# Fitting a Minibinder to a DUF305 Domain-Containing Protein

Let us begin with the surface the binder covered. On our target, a DUF305 domain-containing protein from Intrasporangiaceae, it was a mostly helical patch where serines and hydrophobic side chains lay among charged ones. All the structures and binding effects described here were computed rather than measured.

The target sequence: MGALVCLVLSGCVVPARDGAAYQEDASQSLQSATSAVRSAELALQSWLDGRMPGTSADVVVTDAEGALGPIDVAFGGVDPPSRDSDKVRSDVVGLLGDAEDALAQSRIAVRRDDPEGVRAALDALDKAAADLEATTATLR

The starting minibinder, 83 residues long: MSKLIKIIIDNFYIAADNQPPRNLTMKVLVHDPELKQELVEALKKLPEEEKKELLEIFKKGYEEAGGNEDFRKVFEELIKAVQ

In silico complex, binder last:
Amino acid sequence: MGALVCLVLSGCVVPARDGAAYQEDASQSLQSATSAVRSAELALQSWLDGRMPGTSADVVVTDAEGALGPIDVAFGGVDPPSRDSDKVRSDVVGLLGDAEDALAQSRIAVRRDDPEGVRAALDALDKAAADLEATTATLR
Amino acid sequence: MSKLIKIIIDNFYIAADNQPPRNLTMKVLVHDPELKQELVEALKKLPEEEKKELLEIFKKGYEEAGGNEDFRKVFEELIKAVQ
């Protein structure tokens, strides 16, 4: 009975912790992070263009930053199943860190009402998102 | 299609089964009516197959919005644009 439940969980229902399962976890983490980063870009651009008040941009950016932390913790806590996955882990953890830094930069600049700081943060977000997307593409 | 609109549409596809990323996009659309209107016009011009896919995503988003009236109003506009 326990062996049957384990086989169903590991072979048919629950994904095994192998390289393919690890790459799928990485891809999901990267895509969720990309969406959060790109949403912050929308808010910063709307603010720069005078379409969104600073209090609203602050909410979006702060919530995006809050969404990144759990993604980083969850992915970073999963051990790579083999040496072949070590580079994937290193790349993803680094990219999530860069995204968090860009989101913090965005929050600080918006709260300061600082258009030059917001433009710089927008550039940092765009680069972070592009790098997340590029790495996601390598995992497919 | 503009960069911002492409970002929004891509986010809806990424968030088809993942509510937290969808909520961030929705907050932007609620607080930027001009961008929302640009999205509505872009959605009307999409191929029928893409409209069908997005319709299902927007209907799910509408239902999952629950009591959030601002999100529901936006989803109603997006649903209309792809019908």
């Amino acid at each position: 009975m326990g062996a049957l439940v384990c086989l169903v969980l590991s072979g048919c229902v629950v994904p095994a912790r192998d390289g393919a399962a690890y790459q799928e976890d990485a891809s999901q983490s990267l895509q969720s992070a990309t969406s959060a980063v790109r949403s912050a870009e929308l808010a910063l651009q709307s603010w720069l263009d005078g379409r969104m008040p600073g209090t609203s941009a602050d909410v979006v950016v702060t919530d995006a930053e809050g969404a990144l932390g759990p993604i980083d913790v969850a992915f970073g806590g999963v051990d790579p199943p083999s040496r072949d996955s070590d580079k994937v882990r290193s790349d993803v953890v680094g990219l999530l860190g860069d995204a968090e830094d860009a989101l913090a930069q965005s929050r600080i600049a918006v709260r300061r009402d600082d258009p030059e700081g917001v433009r710089a943060a927008l550039d940092a977000l765009d680069k972070a998102a592009a790098d997340l997307e590029a790495t996601t593409a390598t995992l497919r | 299609m503009s960069k911002l609109i492409k970002i929004i549409i891509d986010n809806f596809y990424i968030a088809a089964d993942n509510q937290p990323p969808r909520n961030l996009t929705m907050k932007v659309l609620v607080h930027d009516p001009e961008l929302k209107q640009e999205l509505v016009e872009a959605l009307k011009k999409l191929p029928e197959e893409e409209k069908k896919e997005l319709l299902e995503i927007f209907k799910k988003g509408y239902e999952e919005a629950g009591g959030n009236e601002d999100f529901r109003k936006v989803f109603e506009e997006l649903i209309k644009a792809v019908q």

The binder's first helix ran along target residues Q31 to Q45, its second reached across to M52, V60 and D63, and the following loop met the target's R51. A script chose the replacements, making each mutant from the best design so far, which we will call the template.

## 1. P21→K/V28→I/H31→S

In the binder's second helix, P21 grazed target S35 and S39, V28 lay against target L42, M52 and V60, and H31 touched target M52 and hydrogen-bonded to S56. Once P21→K/V28→I/H31→S was in place, the binder was predicted to bind far more loosely.

K21 met target S35, but I28 lost V60 and S31 had no lasting partner. The binder shifted, and its L4 and I8 left target L42. Shrinking position 31 may have contributed.

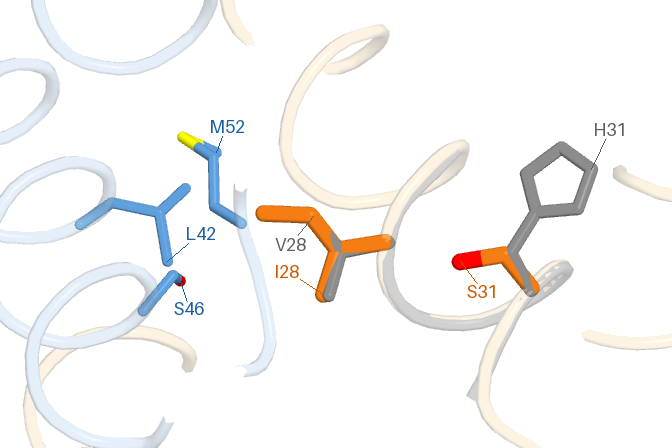
V28→I/H31→S near target L42, S46 and M52, with the old binder overlaid on the new pose, old side chains gray, new ones orange and target residues blue. Each close-up shows one of several predicted models, with close polar atoms joined by dashes; the discussion ignores those that don't recur across predictions.

## 2. T25→S/D32→Q/L35→E

Binder loop residue D32 hydrogen-bonded to target S46 and formed a salt bridge with R51. On the flanking helices, T25 and L35 brushed target S39 and S46, respectively. When T25→S/D32→Q/L35→E was assessed, it was modelled as binding much less strongly than the template.

S25 skimmed target L42, Q32 bonded to the backbone of target R51, and E35 took over the salt bridge. Apparently this did not repay the losses at target S46 and, farther away, Q31, S32 and A36.

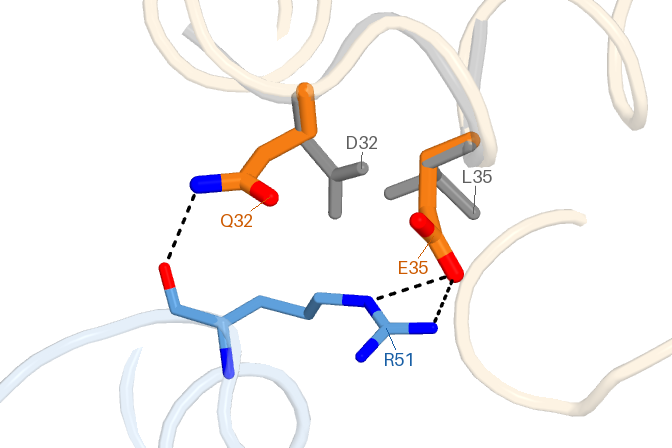
D32→Q/L35→E beside target R51, with the old binder overlaid on the new pose.

## 3. L24→H/K27→E/D32→V

On the second helix, L24 nestled among target A36, S39, D63 and A64, and K27 paired with target D63. D32 held target S46 and R51. Binding was evaluated for L24→H/K27→E/D32→V, which hurt predicted affinity badly.

H24 kept the same neighbours, but E27 faced target D63 with a like charge, and V32 offered only packing against target R51 and M52. A new salt bridge from binder R22 to target D63 seemingly could not compensate.

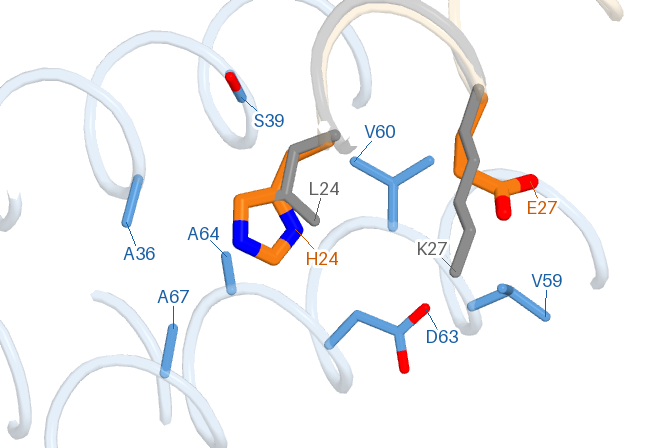
L24→H/K27→E among target A36, S39, V60, D63 and A64.

## 4. D32→E

Now consider a single extra methylene in the loop residue that held target S46 and R51. D32→E left the design a far weaker binder in the prediction.

The mutant could not be placed reliably on the target, so its contacts were unknown. Since the charge was preserved, aspartate's shorter reach probably mattered.

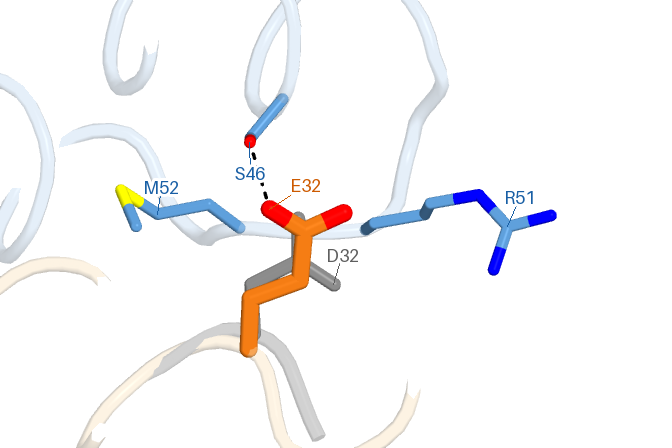
D32→E beside target S46, R51 and M52.

## 5. D32→T

Here the same partner of target S46 and R51 stayed short but lost its charge. Set against the template, D32→T underperformed by a wide margin in computed binding.

T32 merely rested on target R51, which now paired with binder E38, and the hydrogen bonds to target S46 and S56 disappeared. Together with the previous mutant, this suggested that both length and charge counted.

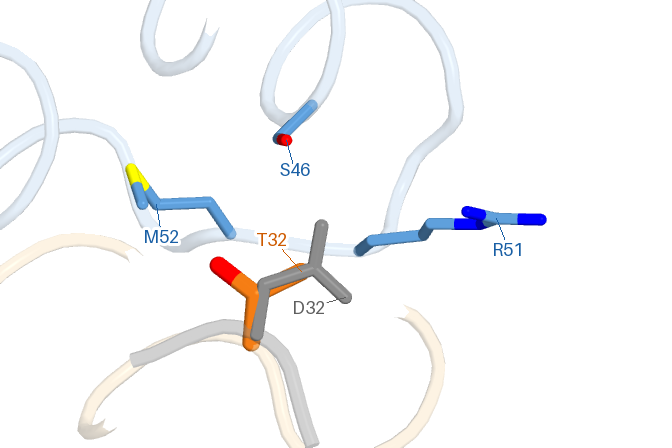
D32→T beside target S46, R51 and M52.

## 6. L4→W

On the binder's first helix, L4 leaned on target L42 and Q45. Once L4→W was introduced, the predicted interaction persisted essentially unaltered.

Tryptophan kept both contacts and added target E41, so there seemed to be room for bulk but little reward for it. The template kept L4.

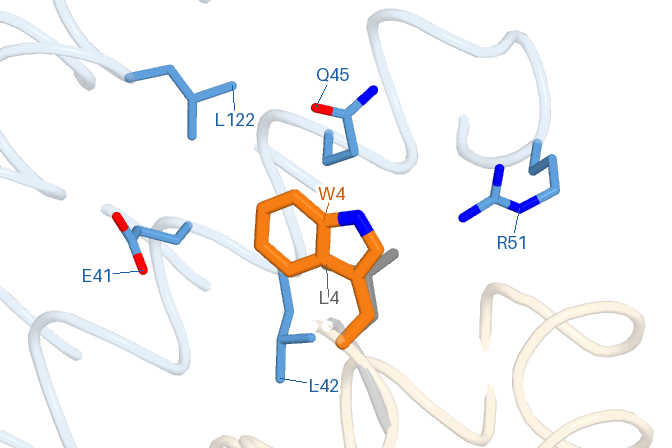
L4→W near target E41, L42, Q45, R51 and L122.

## 7. I7→L/N11→I/H31→L

Farther along that helix, I7 touched target R38 and L42, and N11 hydrogen-bonded to target S35 and S39. On the second, H31 met target M52 and S56. With I7→L/N11→I/H31→L in place, the binder was expected to bind more loosely.

Both leucines preserved the packing, while I11 touched target R38 instead of the serines. Neither I11 nor L31 could form side-chain hydrogen bonds, a plausible source of the decline.

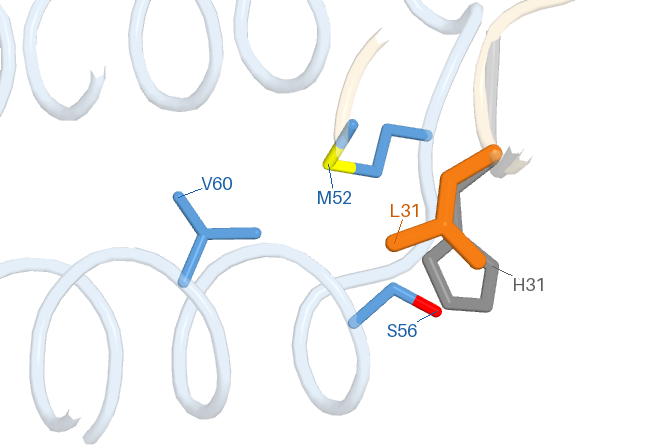
H31→L beside target M52, S56 and V60.

## 8. N11→T/D32→P/E34→R

This mutant altered N11, the partner of target S35 and S39, along with D32 and the third helix's E34, which both touched target R51. On assessment, N11→T/D32→P/E34→R was predicted to bind far less strongly than the template.

No dependable arrangement of the complex emerged. Losing D32 had been costly alone, and an arginine near target R51 might have added repulsion.

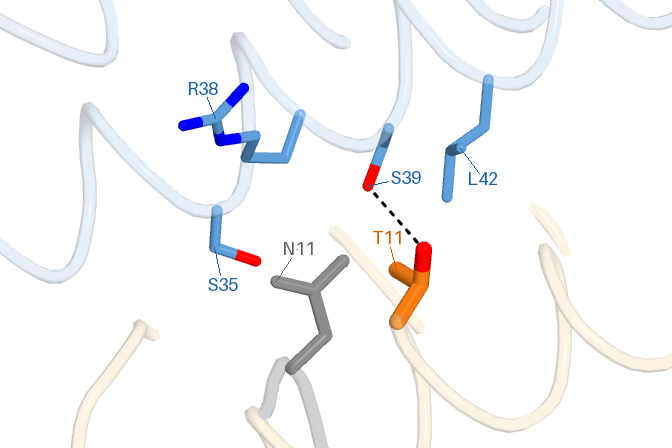
N11→T near target S35, R38, S39 and L42.

## 9. I8→F/D17→K/T25→I

The first helix's I8 sat against target L42, loop residue D17 had no regular partner, and T25 brushed target S39. Evaluation of I8→F/D17→K/T25→I showed that it greatly hurt modelled binding.

The contacts were essentially unchanged and did not explain the result.

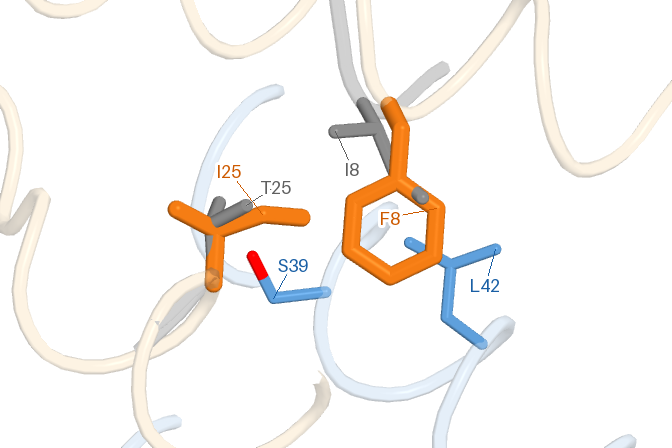
I8→F/T25→I beside target S39 and L42.

## 10. I7→Q/N11→T/L24→N

Recall that I7 covered target R38 and L42, N11 bonded to target S35 and S39, and L24 lay among target A36, S39, D63 and A64. I7→Q/N11→T/L24→N left a much weaker predicted binder.

Q7 kept only target R38, T11 scarcely reached S35, and N24 turned to target V60, bonding to its backbone. Giving up hydrophobic packing and the serine bonds together probably outweighed the contacts gained.

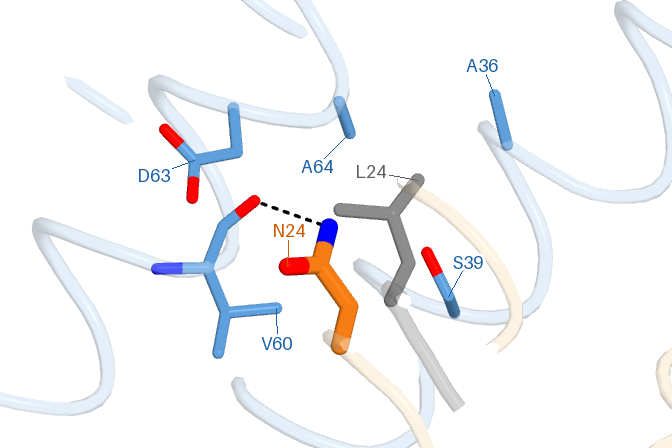
L24→N among target A36, S39, V60, D63 and A64.

## 11. H31→F

At the end of the second helix, H31 touched target M52 and hydrogen-bonded to S56. Set against the template, H31→F outperformed it in predicted binding and became the new template.

Phenylalanine gave up the hydrogen bond but covered target V59 and V60 as well as M52 and S56. Although binder V28 lost touch with target M52, the broad nonpolar ring probably suited this largely hydrophobic patch better.

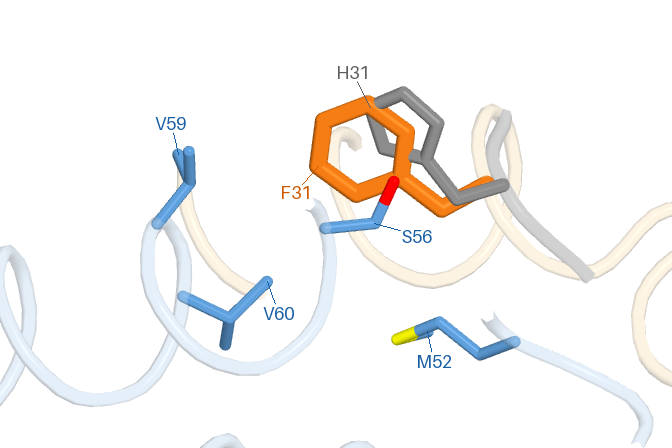
H31→F beside target M52, S56, V59 and V60.

## 12. L4→Q/P21→A/T25→L

In this template, L4 rested on target L42 and Q45, P21 rested on target S35, and T25 grazed target S39. Once L4→Q/P21→A/T25→L was introduced, the computed interaction strengthened, and all three replacements were carried forward.

Q4 kept its neighbours, A21 eased away from target S35, and L25 lightly touched target S39 and L42. Elsewhere, binder K3 traded its proximity to target R38 for a salt bridge with E41, N11 gained a bond to the backbone of target S35, and L24 reached target V60. The benefit may have been indirect, and no single replacement could be credited.

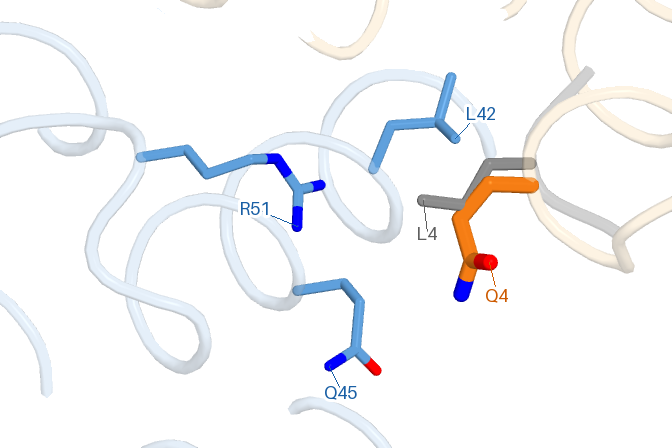
L4→Q near target L42, Q45 and R51.

## 13. K3→E/V28→G/F31→V

The first helix's K3 now paired with target E41 and D126, V28 touched target S39, L42 and V60, and F31 covered the target patch from M52 to V60. With K3→E/V28→G/F31→V in place, the binder was predicted to bind far more loosely.

E3 lost the salt bridges, G28 hardly reached the target, and V31 kept only target M52 and S56. Hollowing out the second helix's contact face was a likely cause, perhaps compounded by the charge reversal.

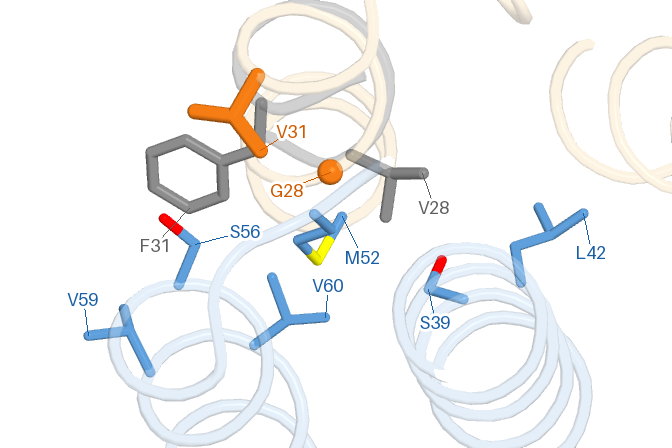
V28→G/F31→V near target S39, L42, M52, S56, V59 and V60.

## 14. E34→T

On the third helix, E34 lay against target R51. When E34→T was assessed, it was modelled as binding about as strongly as the template.

Threonine made the same contact, suggesting that the charge here was dispensable. The template retained E34.

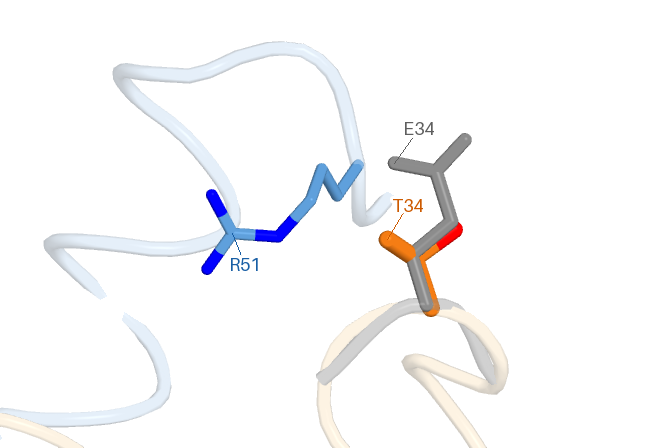
E34→T beside target R51.

## 15. K3→F

We return to the lysine that bridged target E41 and D126. Binding was evaluated for K3→F, which neither clearly helped nor hurt predicted affinity.

The ring only skimmed target R38, E41 and D126. Perhaps the salt bridges had been worth little, as is common when water competes for the charges. K3 stayed in the template.

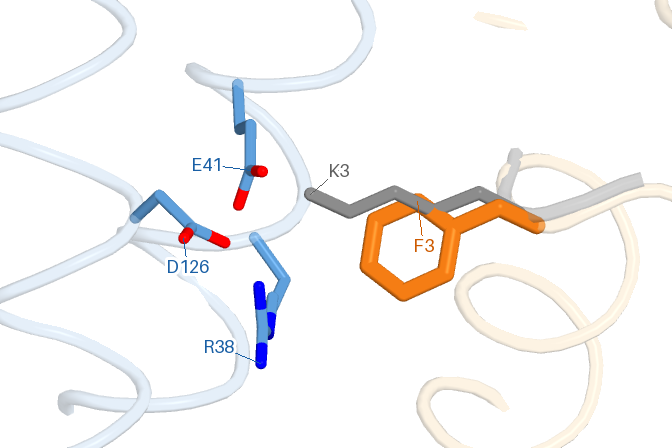
K3→F near target R38, E41 and D126.

## 16. I7→E/L25→T/E34→D

Binder I7 covered target R38 and L42, L25 brushed target S39 and L42, and E34 touched target R51. Once I7→E/L25→T/E34→D was introduced, the predicted interaction weakened.

T25 gained hydrogen bonds to target S39, while D34 scarcely reached R51. E7 lost the packing and sat near the like charge of target E41, and the links from binder K3 to target E41 and from N11 to target S35 broke. The acid at position 7 was a plausible culprit, though it was never tested alone.

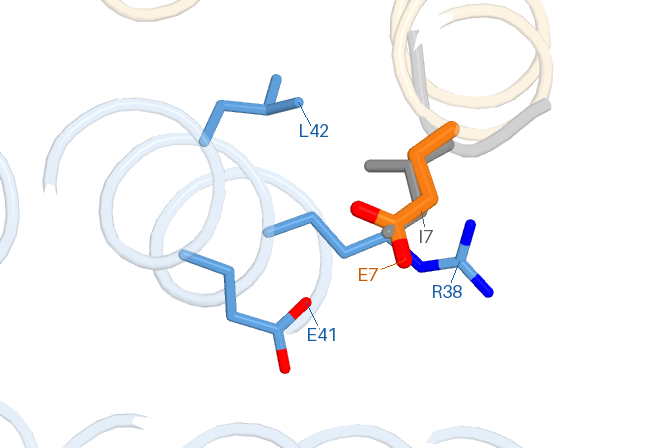
I7→E near target R38, E41 and L42.

## The resulting design and the target's preferences

The best design was mutant 12, carrying L4→Q/P21→A/T25→L/H31→F. It was predicted to bind far better than the start, with a confidently modelled interface.

Its sequence: MSKQIKIIIDNFYIAADNQPARNLLMKVLVFDPELKQELVEALKKLPEEEKKELLEIFKKGYEEAGGNEDFRKVFEELIKAVQ

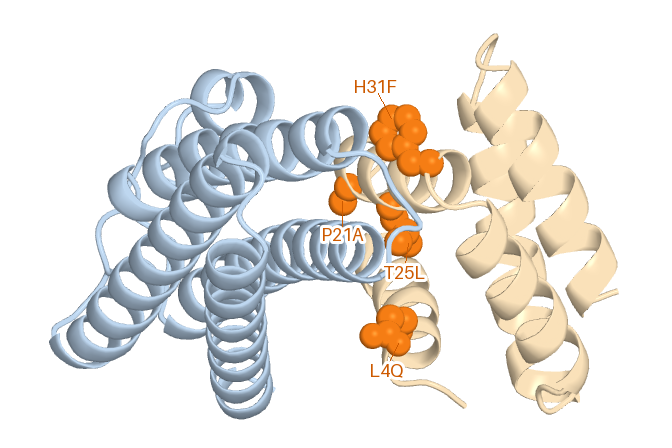
The whole final complex, with the target pale blue, the binder pale orange and the side chains of L4→Q/P21→A/T25→L/H31→F as orange spheres.

So what did this target want? The predictions most clearly favored two things: aspartate at binder position 32, with the reach and charge to engage target S46 and R51, and phenylalanine at 31, spread across target M52, S56, V59 and V60.

Less directly, the combined replacements favored aliphatic side chains at binder positions 7, 8 and 28 around target L42, and leucine at 24 between target A36 and A64. They also supported asparagine at 11 for target S35 and S39, and a positive charge at 27 opposite target D63. Binder Q4, A21 and L25 were favored as a set, while positions 3, 4 and 34 each tolerated a quite different side chain.

The predictions argued against altering binder D32 even conservatively, shrinking positions 28 and 31, or placing acids beside the target's E41 and D63.